The target is a GYD domain-containing protein from Trebonia sp., or possibly one domain of it: MSTYLYHLVQTPATLAKLIAAPEDRRQTIEPIYKAVGGSVLGFWYGVGGTDVYVLGDLPDDVVATALATRVTSSGAFSSVTTTKLLTVADMLTALGGSAATAAYRAPGEPA

The starting binder is a nanobody of 113 residues: DVQLQASGGGSVQAGGSLRLSCVASQNVSRFLLLGWYRQVPGSQRERVALIVLDSVTYAGSVEGRFTISRDNAKNSIYLQMNNLKPEDSAVYYCRADLFFSYWGQGTQVTVSS

In silico complex, binder last:
């Protein structure tokens, strides 16, 4: 289980359809995430309405990519960007690995 | 637009089997979600079975008795319904999602005791 941020840019055609028939897109995608064992953590629009940001948990990179590629192939978005995120706990673990590396000193280096 | 044609409904006695079919106007491998829902008069449509990407889920009331599948070569999804019960009587609708949701016209399933 990992956390992913999608940034999606809606096309003018998609916006035209949503203006004609507004819908709660978060409610539409929540069952999709649930069915693959994930969950939606947040759903936002950028001011102006063309940018969509979806934060959620998904099982792995393959599932996240499979979702992104289908969304991209729908033609509803001109851009779909996937960012895999580290938790604070993950980052602390990574920094602890740097602490283990810091125990190594080259000859002549100060402590 | 996506068009879906559902078929295979009918009348059966309890304990019997039916296979529902739904033919899509596009390659079914492109959809985010493929599924079957059912509705009795006066109630909301309820989820029966979904394929989301490659994950399959079922409503608890049908798990072990119903199987959803797809055939990409025929642009079709199926619902194999075994050990049918009177409470399974409903109109069954297929669903497919790209960005928007698309629905079939429904096919009636009637299970008599």

The site is largely helical. One stretch of the target supplies Ile32, Ala35 and Val36, and another supplies Ala66, Leu67, Arg70 and Val71. The nanobody's CDR1 and CDR2 loops lie against these, while CDR3 reaches the target's Thr14, Lys17, Leu18, Arg25, Ala76 and Phe77. Residues are numbered sequentially along each chain, not by an antibody scheme. All structures, and the effect of every change, are computed rather than measured. Each design is made from the best design so far and compared with it.

Design 1 is R30S/L98V. In CDR1, Arg30 hydrogen bonds to the backbone of target Ser73, and in CDR3, Leu98 only brushes target Ser74. The pair is predicted to be damaging and is dropped. Val98 rests against target Arg70 and Ser74, but Ser30 is too short to keep the hydrogen bond. That loss may contribute, although the two changes cannot be judged separately.

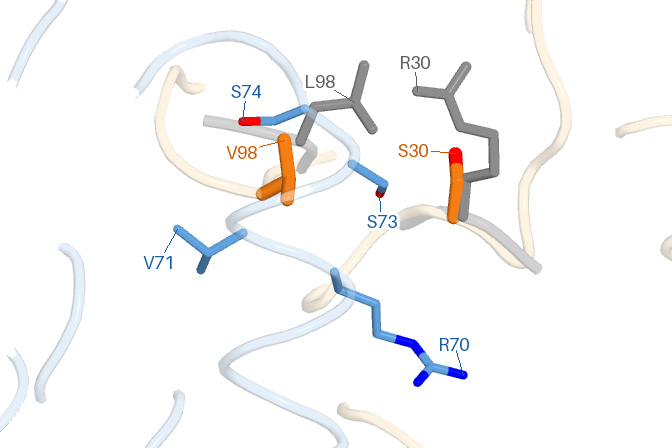
R30S and L98V near target Arg70, Val71, Ser73 and Ser74, with old side chains in gray, new ones in orange and target residues in blue. The close-ups each come from a single predicted structure, whose polar contacts are dashed; the description keeps to bonds found in a majority of the models.

Design 2, R30F/F31L, replaces the same arginine along with Phe31, which grazes target Arg70. The predicted effect is strongly negative. The nanobody no longer has a reliable placement on the target, so there are no contacts to show which change is responsible.

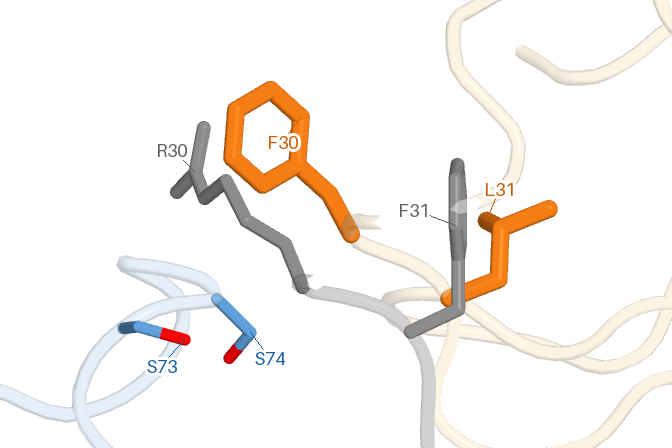
R30F and F31L with target Ser73 and Ser74.

Design 3 is L33W/T57R. Leu33 of CDR1 lightly touches target Ile32, and Thr57 of CDR2 sits against target Ala35. This combination is predicted to be severely damaging, again leaving no dependable model of the complex. One possibility is that tryptophan needs more room than position 33 offers.

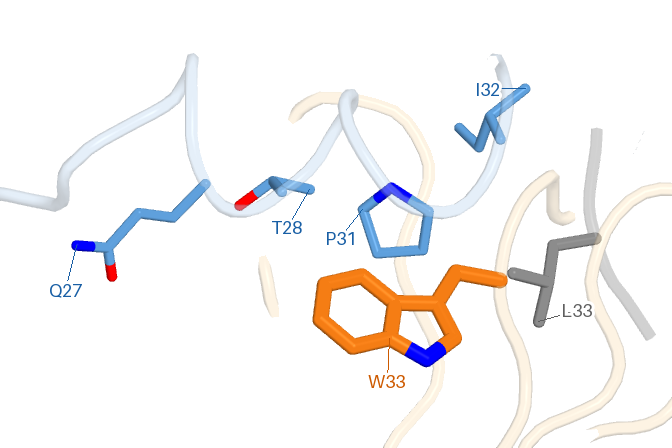
L33W with target Gln27, Thr28, Pro31 and Ile32.

Design 4, L32H/L53F, alters two leucines. The binder's Leu32 contacts target Ile32, Leu67, Arg70 and Val71, while Leu53 contacts target Ala66, Leu67 and Arg70. The predicted effect is sharply negative, and the binding position becomes uncertain. A polar ring and a bulky aromatic ring may both be poor substitutes for leucine on this mostly aliphatic surface. The starting sequence remains the best design so far.

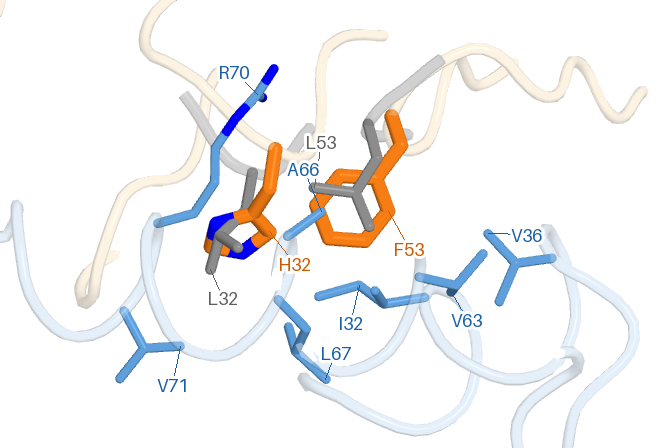
L32H and L53F with target Ile32, Val36, Val63, Ala66, Leu67, Arg70 and Val71.

Design 5 makes the single change S29N in CDR1, where serine has only a glancing contact with target Arg70. It is predicted to be advantageous and is carried forward. Asn29 forms a hydrogen bond with that arginine involving the backbone, which plausibly steadies the loop. Elsewhere, Leu53 gains contact with target Val36 and Thr57 loses contact with target Ala35.

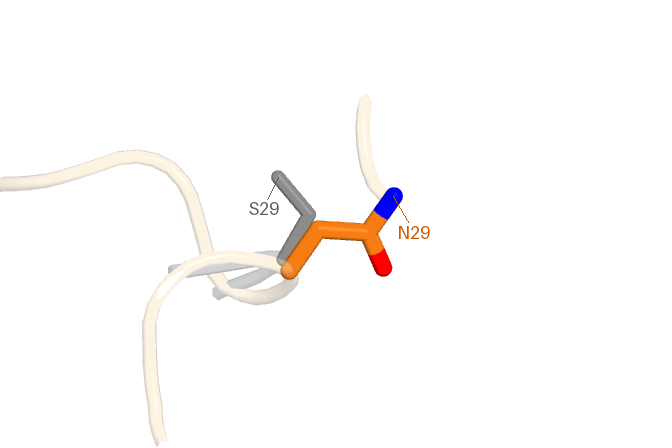
S29N, with no target residue near enough to be drawn.

Design 6 is R30T/S55F. Arg30 still bonds to the backbone of target Ser73, while Ser55 of CDR2 bonds to the backbone of target Ala35 and touches target Val36. The predicted effect is positive, and both changes are kept. Thr30 makes little contact, but Phe55 spans target Val36 and Val63. Leu53 shifts from target Val36 to Val63, Leu33 settles on target Ile32, and Asn29 adds a hydrogen bond to target Arg70. Covering the two valines may outweigh the lost polar contacts, though neither change is tested alone.

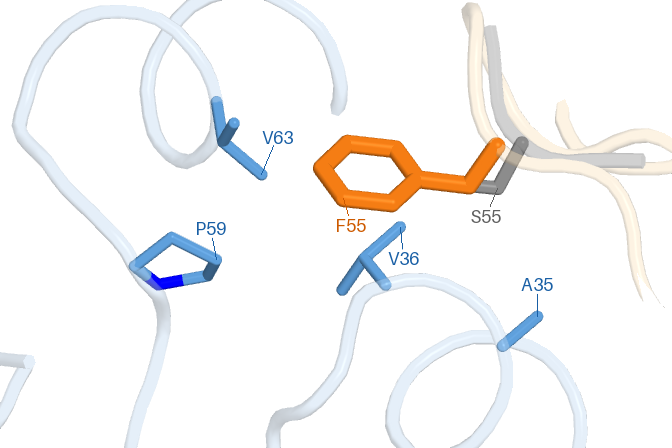
S55F with target Ala35, Val36, Pro59 and Val63.

In design 7, F100N replaces a CDR3 phenylalanine that lies against target Lys17, Leu18 and Glu23. The change is predicted to be highly damaging. Asn100 holds no lasting contact with the target. Leucine and the carbon stem of lysine offer a nonpolar surface, which a short polar amide is probably unable to cover.

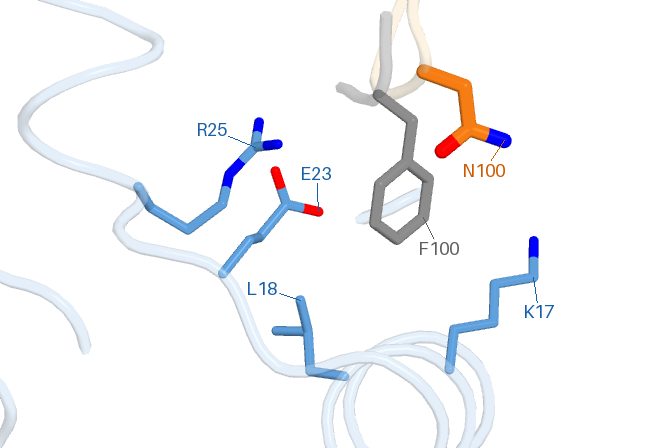
F100N with target Lys17, Leu18, Glu23 and Arg25.

Design 8 is N29Q/L32F. Asn29 hydrogen bonds to target Arg70, and the binder's Leu32 nestles among target Ile32, Leu67, Arg70 and Val71. Here the predicted effect is strongly negative. Gln29, longer by one carbon, loses the hydrogen bonds. Phe32 loses target Leu67 and Val71, and Leu53 parts from target Val63. Either change could be at fault, since a larger side chain with similar chemistry need not fit the same space.

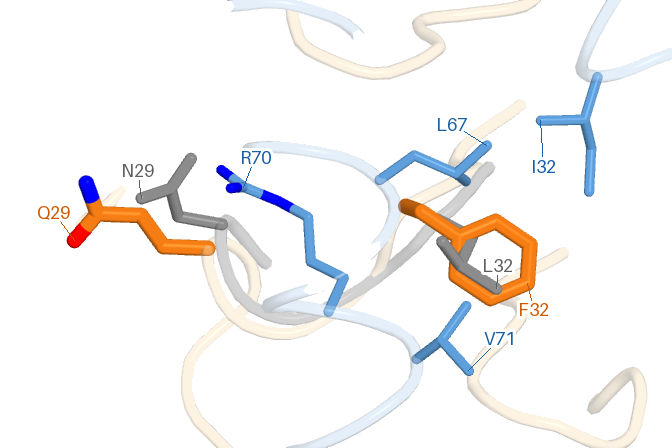
N29Q and L32F with target Ile32, Leu67, Arg70 and Val71.

Design 9, F31Y, adds a hydroxyl to a ring that only skims target Arg70. It is predicted to be damaging. Tyr31 touches the target just as lightly, and the only contact lost is between Leu53 and target Val63. The contacts give no clear explanation.

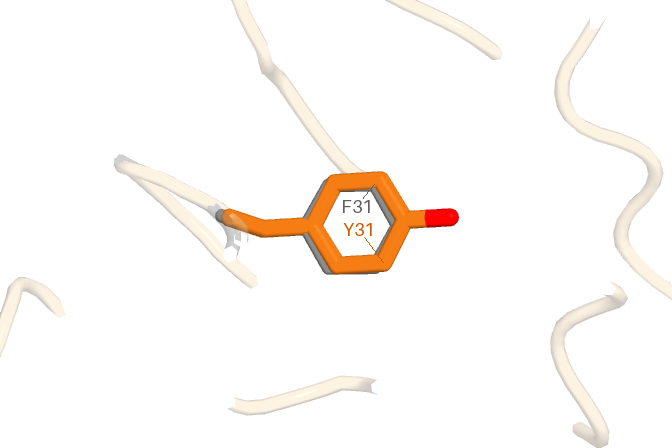
F31Y, with no target residue within drawing range.

Design 10 is F99L. Phe99 of CDR3 sits among target Thr14, Leu18, Arg25, Ala76 and Phe77, with a backbone hydrogen bond to Arg25. The predicted effect is negative. Leu99 keeps that bond and the packing on target Ala76 and Phe77, but gives up the rest, suggesting that it underfills a roomy pocket. Although Leu98 gains some contact, Leu33 and Leu53 lose some, and the binder's own Arg70 comes near the like charge of target Arg70.

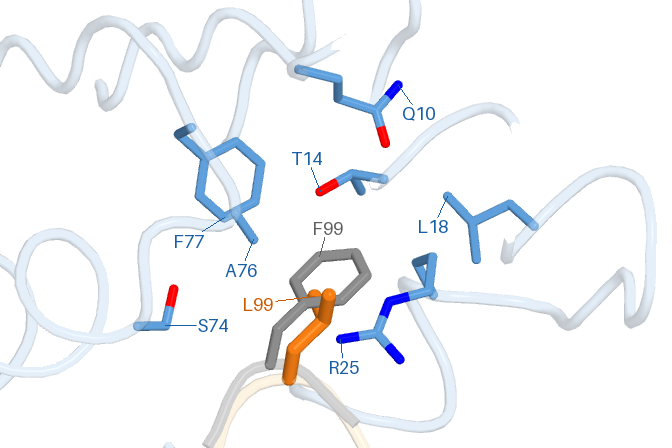
F99L with target Gln10, Thr14, Leu18, Arg25, Ser74, Ala76 and Phe77.

Design 11, T30V, swaps a hydroxyl for a methyl group on a residue that brushes target Arg70 and Ser73. This is predicted to be damaging, so design 6 remains the best design so far. Val30 makes the same faint contacts, and Leu53 loses target Val63. The position may prefer a polar group, though no lost hydrogen bond supports this.

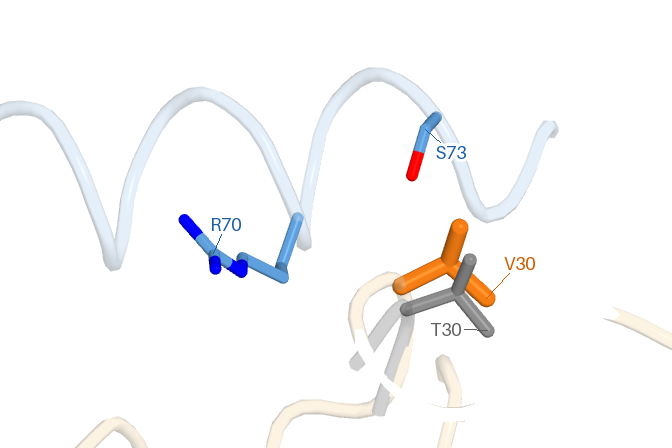
T30V with target Arg70 and Ser73.

Design 12 tests T57R alone, replacing a threonine that rests on target Ala35. The predicted effect is positive, and the arginine is retained. Arg57 keeps the packing and adds a hydrogen bond to the backbone of that alanine. Carbonyls near the end of a helix are often free to accept such bonds, which may explain the gain. The result also points to L33W as the likelier problem in design 3, although the surrounding sequence differs.

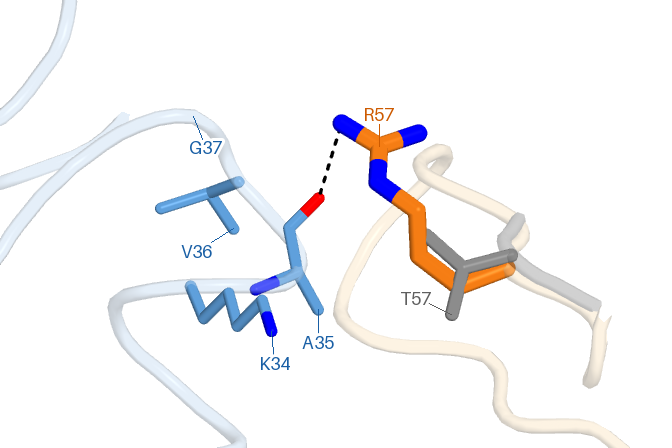
T57R with target Lys34, Ala35, Val36 and Gly37.

Design 13 is L33G/F99W. Leu33 lies against target Ile32, and Phe99 occupies the pocket lined by target Thr14, Leu18, Arg25, Ala76 and Phe77. The pair is predicted to be advantageous and becomes the best design so far. Trp99 trades target Thr14 and Leu18 for Phe43 and Val52, keeps its other contacts, and hydrogen bonds to target Gln10. Gly33 scarcely meets the target, but the binder's Leu50, Asp97 and Leu98 now reach target Pro31, Thr28 and Ser74, respectively. Leu32 loses target Arg70, and Phe100 loses target Glu23. The larger ring may fill the pocket better while glycine lets the surfaces approach, but their shares of the gain are unknown.

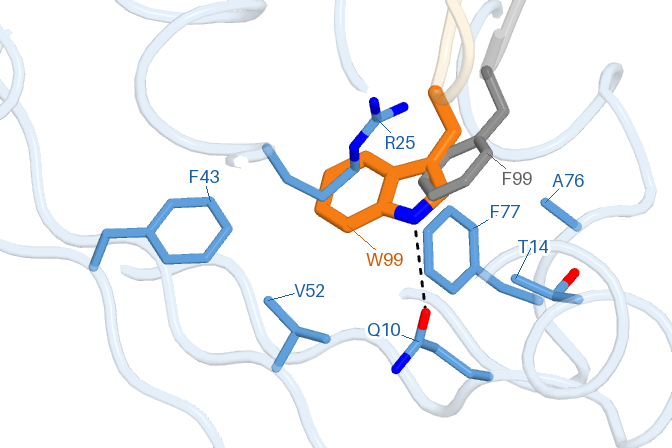
F99W with target Gln10, Thr14, Arg25, Phe43, Val52, Ala76 and Phe77.

Design 14 is L32I/G33V. The binder's Leu32 contacts target Ile32, Leu67 and Val71, and Gly33 just grazes target Ile32. The predicted effect is heavily negative. Both new side chains pack on the target, yet Asn29 loses a hydrogen bond to target Arg70, and Arg47 and Leu50 come away from target Pro31. Two adjacent residues branched close to the backbone may displace the loop, so that local gains cost contacts farther off.

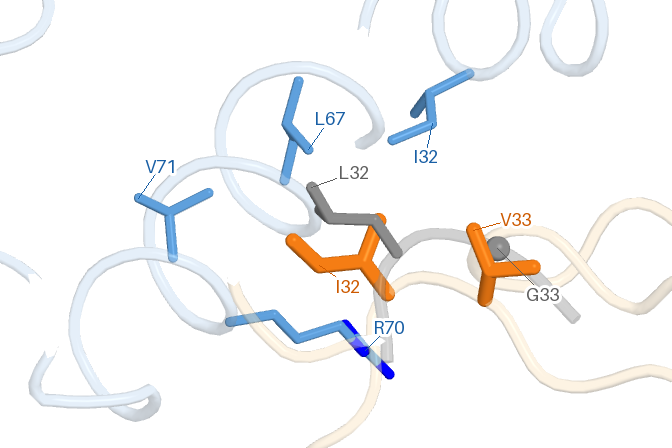
L32I and G33V with target Ile32, Leu67, Arg70 and Val71.

Design 15 is T30S/V56I. Thr30 lightly touches target Arg70 and Ser73, and Val56 of CDR2 has no persistent target contact. The changes are predicted to be tolerated, with no gain, and are not kept. The contacts stay the same. Serine preserves the hydroxyl, consistent with a polar preference at position 30.

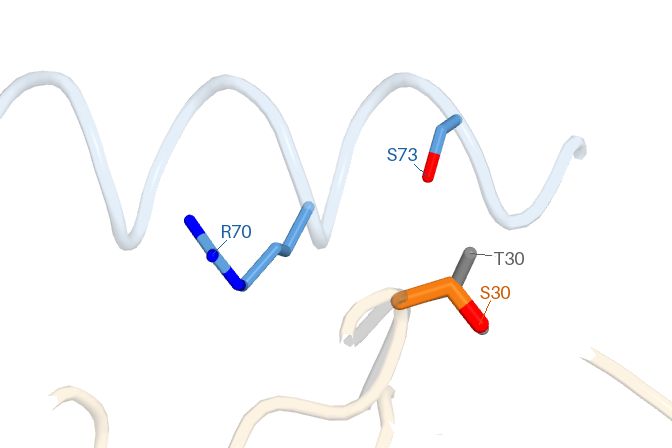
T30S with target Arg70 and Ser73.

Design 16 is F55W/F100I. Phe55 covers target Ala35, Val36 and Val63, while Phe100 covers target Thr14, Lys17 and Leu18. The predicted effect is neutral, and the pair is set aside. Trp55 reaches the same residues as phenylalanine, and Ile100 keeps only target Lys17. Leu53 also loses target Val63, so that loss alone is unlikely to explain the earlier setbacks.

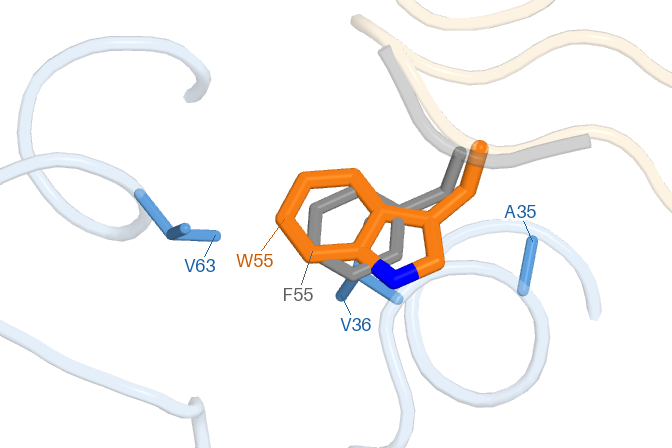
F55W with target Ala35, Val36 and Val63.

Design 17 isolates F100I, again replacing the ring that lies on target Thr14, Lys17 and Leu18. The change is predicted to be tolerated but brings no benefit, so phenylalanine stays. Ile100 contacts only target Lys17. Set beside the asparagine of design 7, this suggests that nonpolar character matters more here than an aromatic ring.

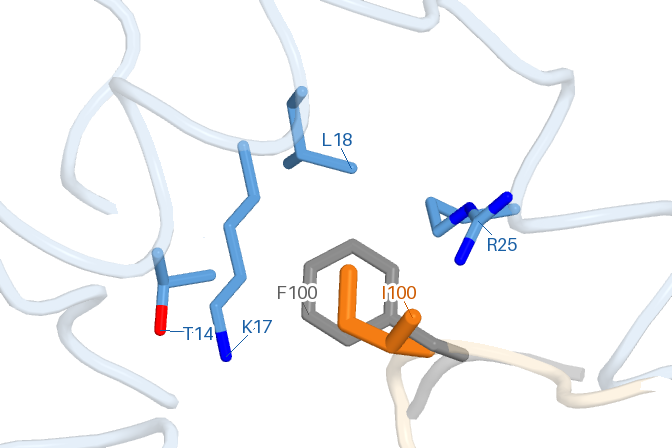
F100I with target Thr14, Lys17, Leu18 and Arg25.

The best design overall is design 13, which carries S29N/R30T/L33G/S55F/T57R/F99W. It has a confidently modelled interface and is predicted to be far better than the start: DVQLQASGGGSVQAGGSLRLSCVASQNVNTFLGLGWYRQVPGSQRERVALIVLDFVRYAGSVEGRFTISRDNAKNSIYLQMNNLKPEDSAVYYCRADLWFSYWGQGTQVTVSS

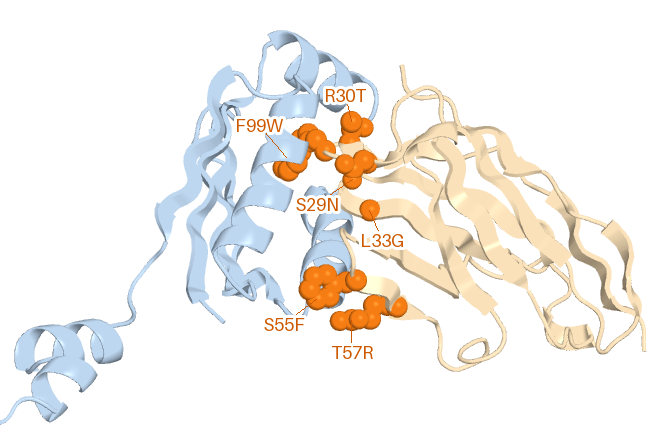
The final complex, with the target in pale blue, the binder in pale orange and the side chains that differ from the start as orange spheres.

For this target, the predictions favor a nonpolar core with hydrogen bonds at its edges. The binder's Leu32, Val52 and Leu53 cover the helical surface around target Ile32, Val36, Leu67 and Val71, and a large aromatic residue at position 55 extends that cover over target Val36 and Val63. Position 99 favors a large ring, with tryptophan reaching target Phe43 and bonding to Gln10. Position 100 needs a hydrophobic side chain against target Lys17. At the edges, the predictions favor Asn29 bonding to target Arg70, Arg57 bonding to the backbone of target Ala35, and a small polar residue at position 30.

They weigh against asparagine at position 100, leucine at 99, tyrosine at 31 and valine at 30. Replacing Leu32 or Leu53, or putting tryptophan or valine at position 33, also looks unfavorable, although these changes appear only in pairs.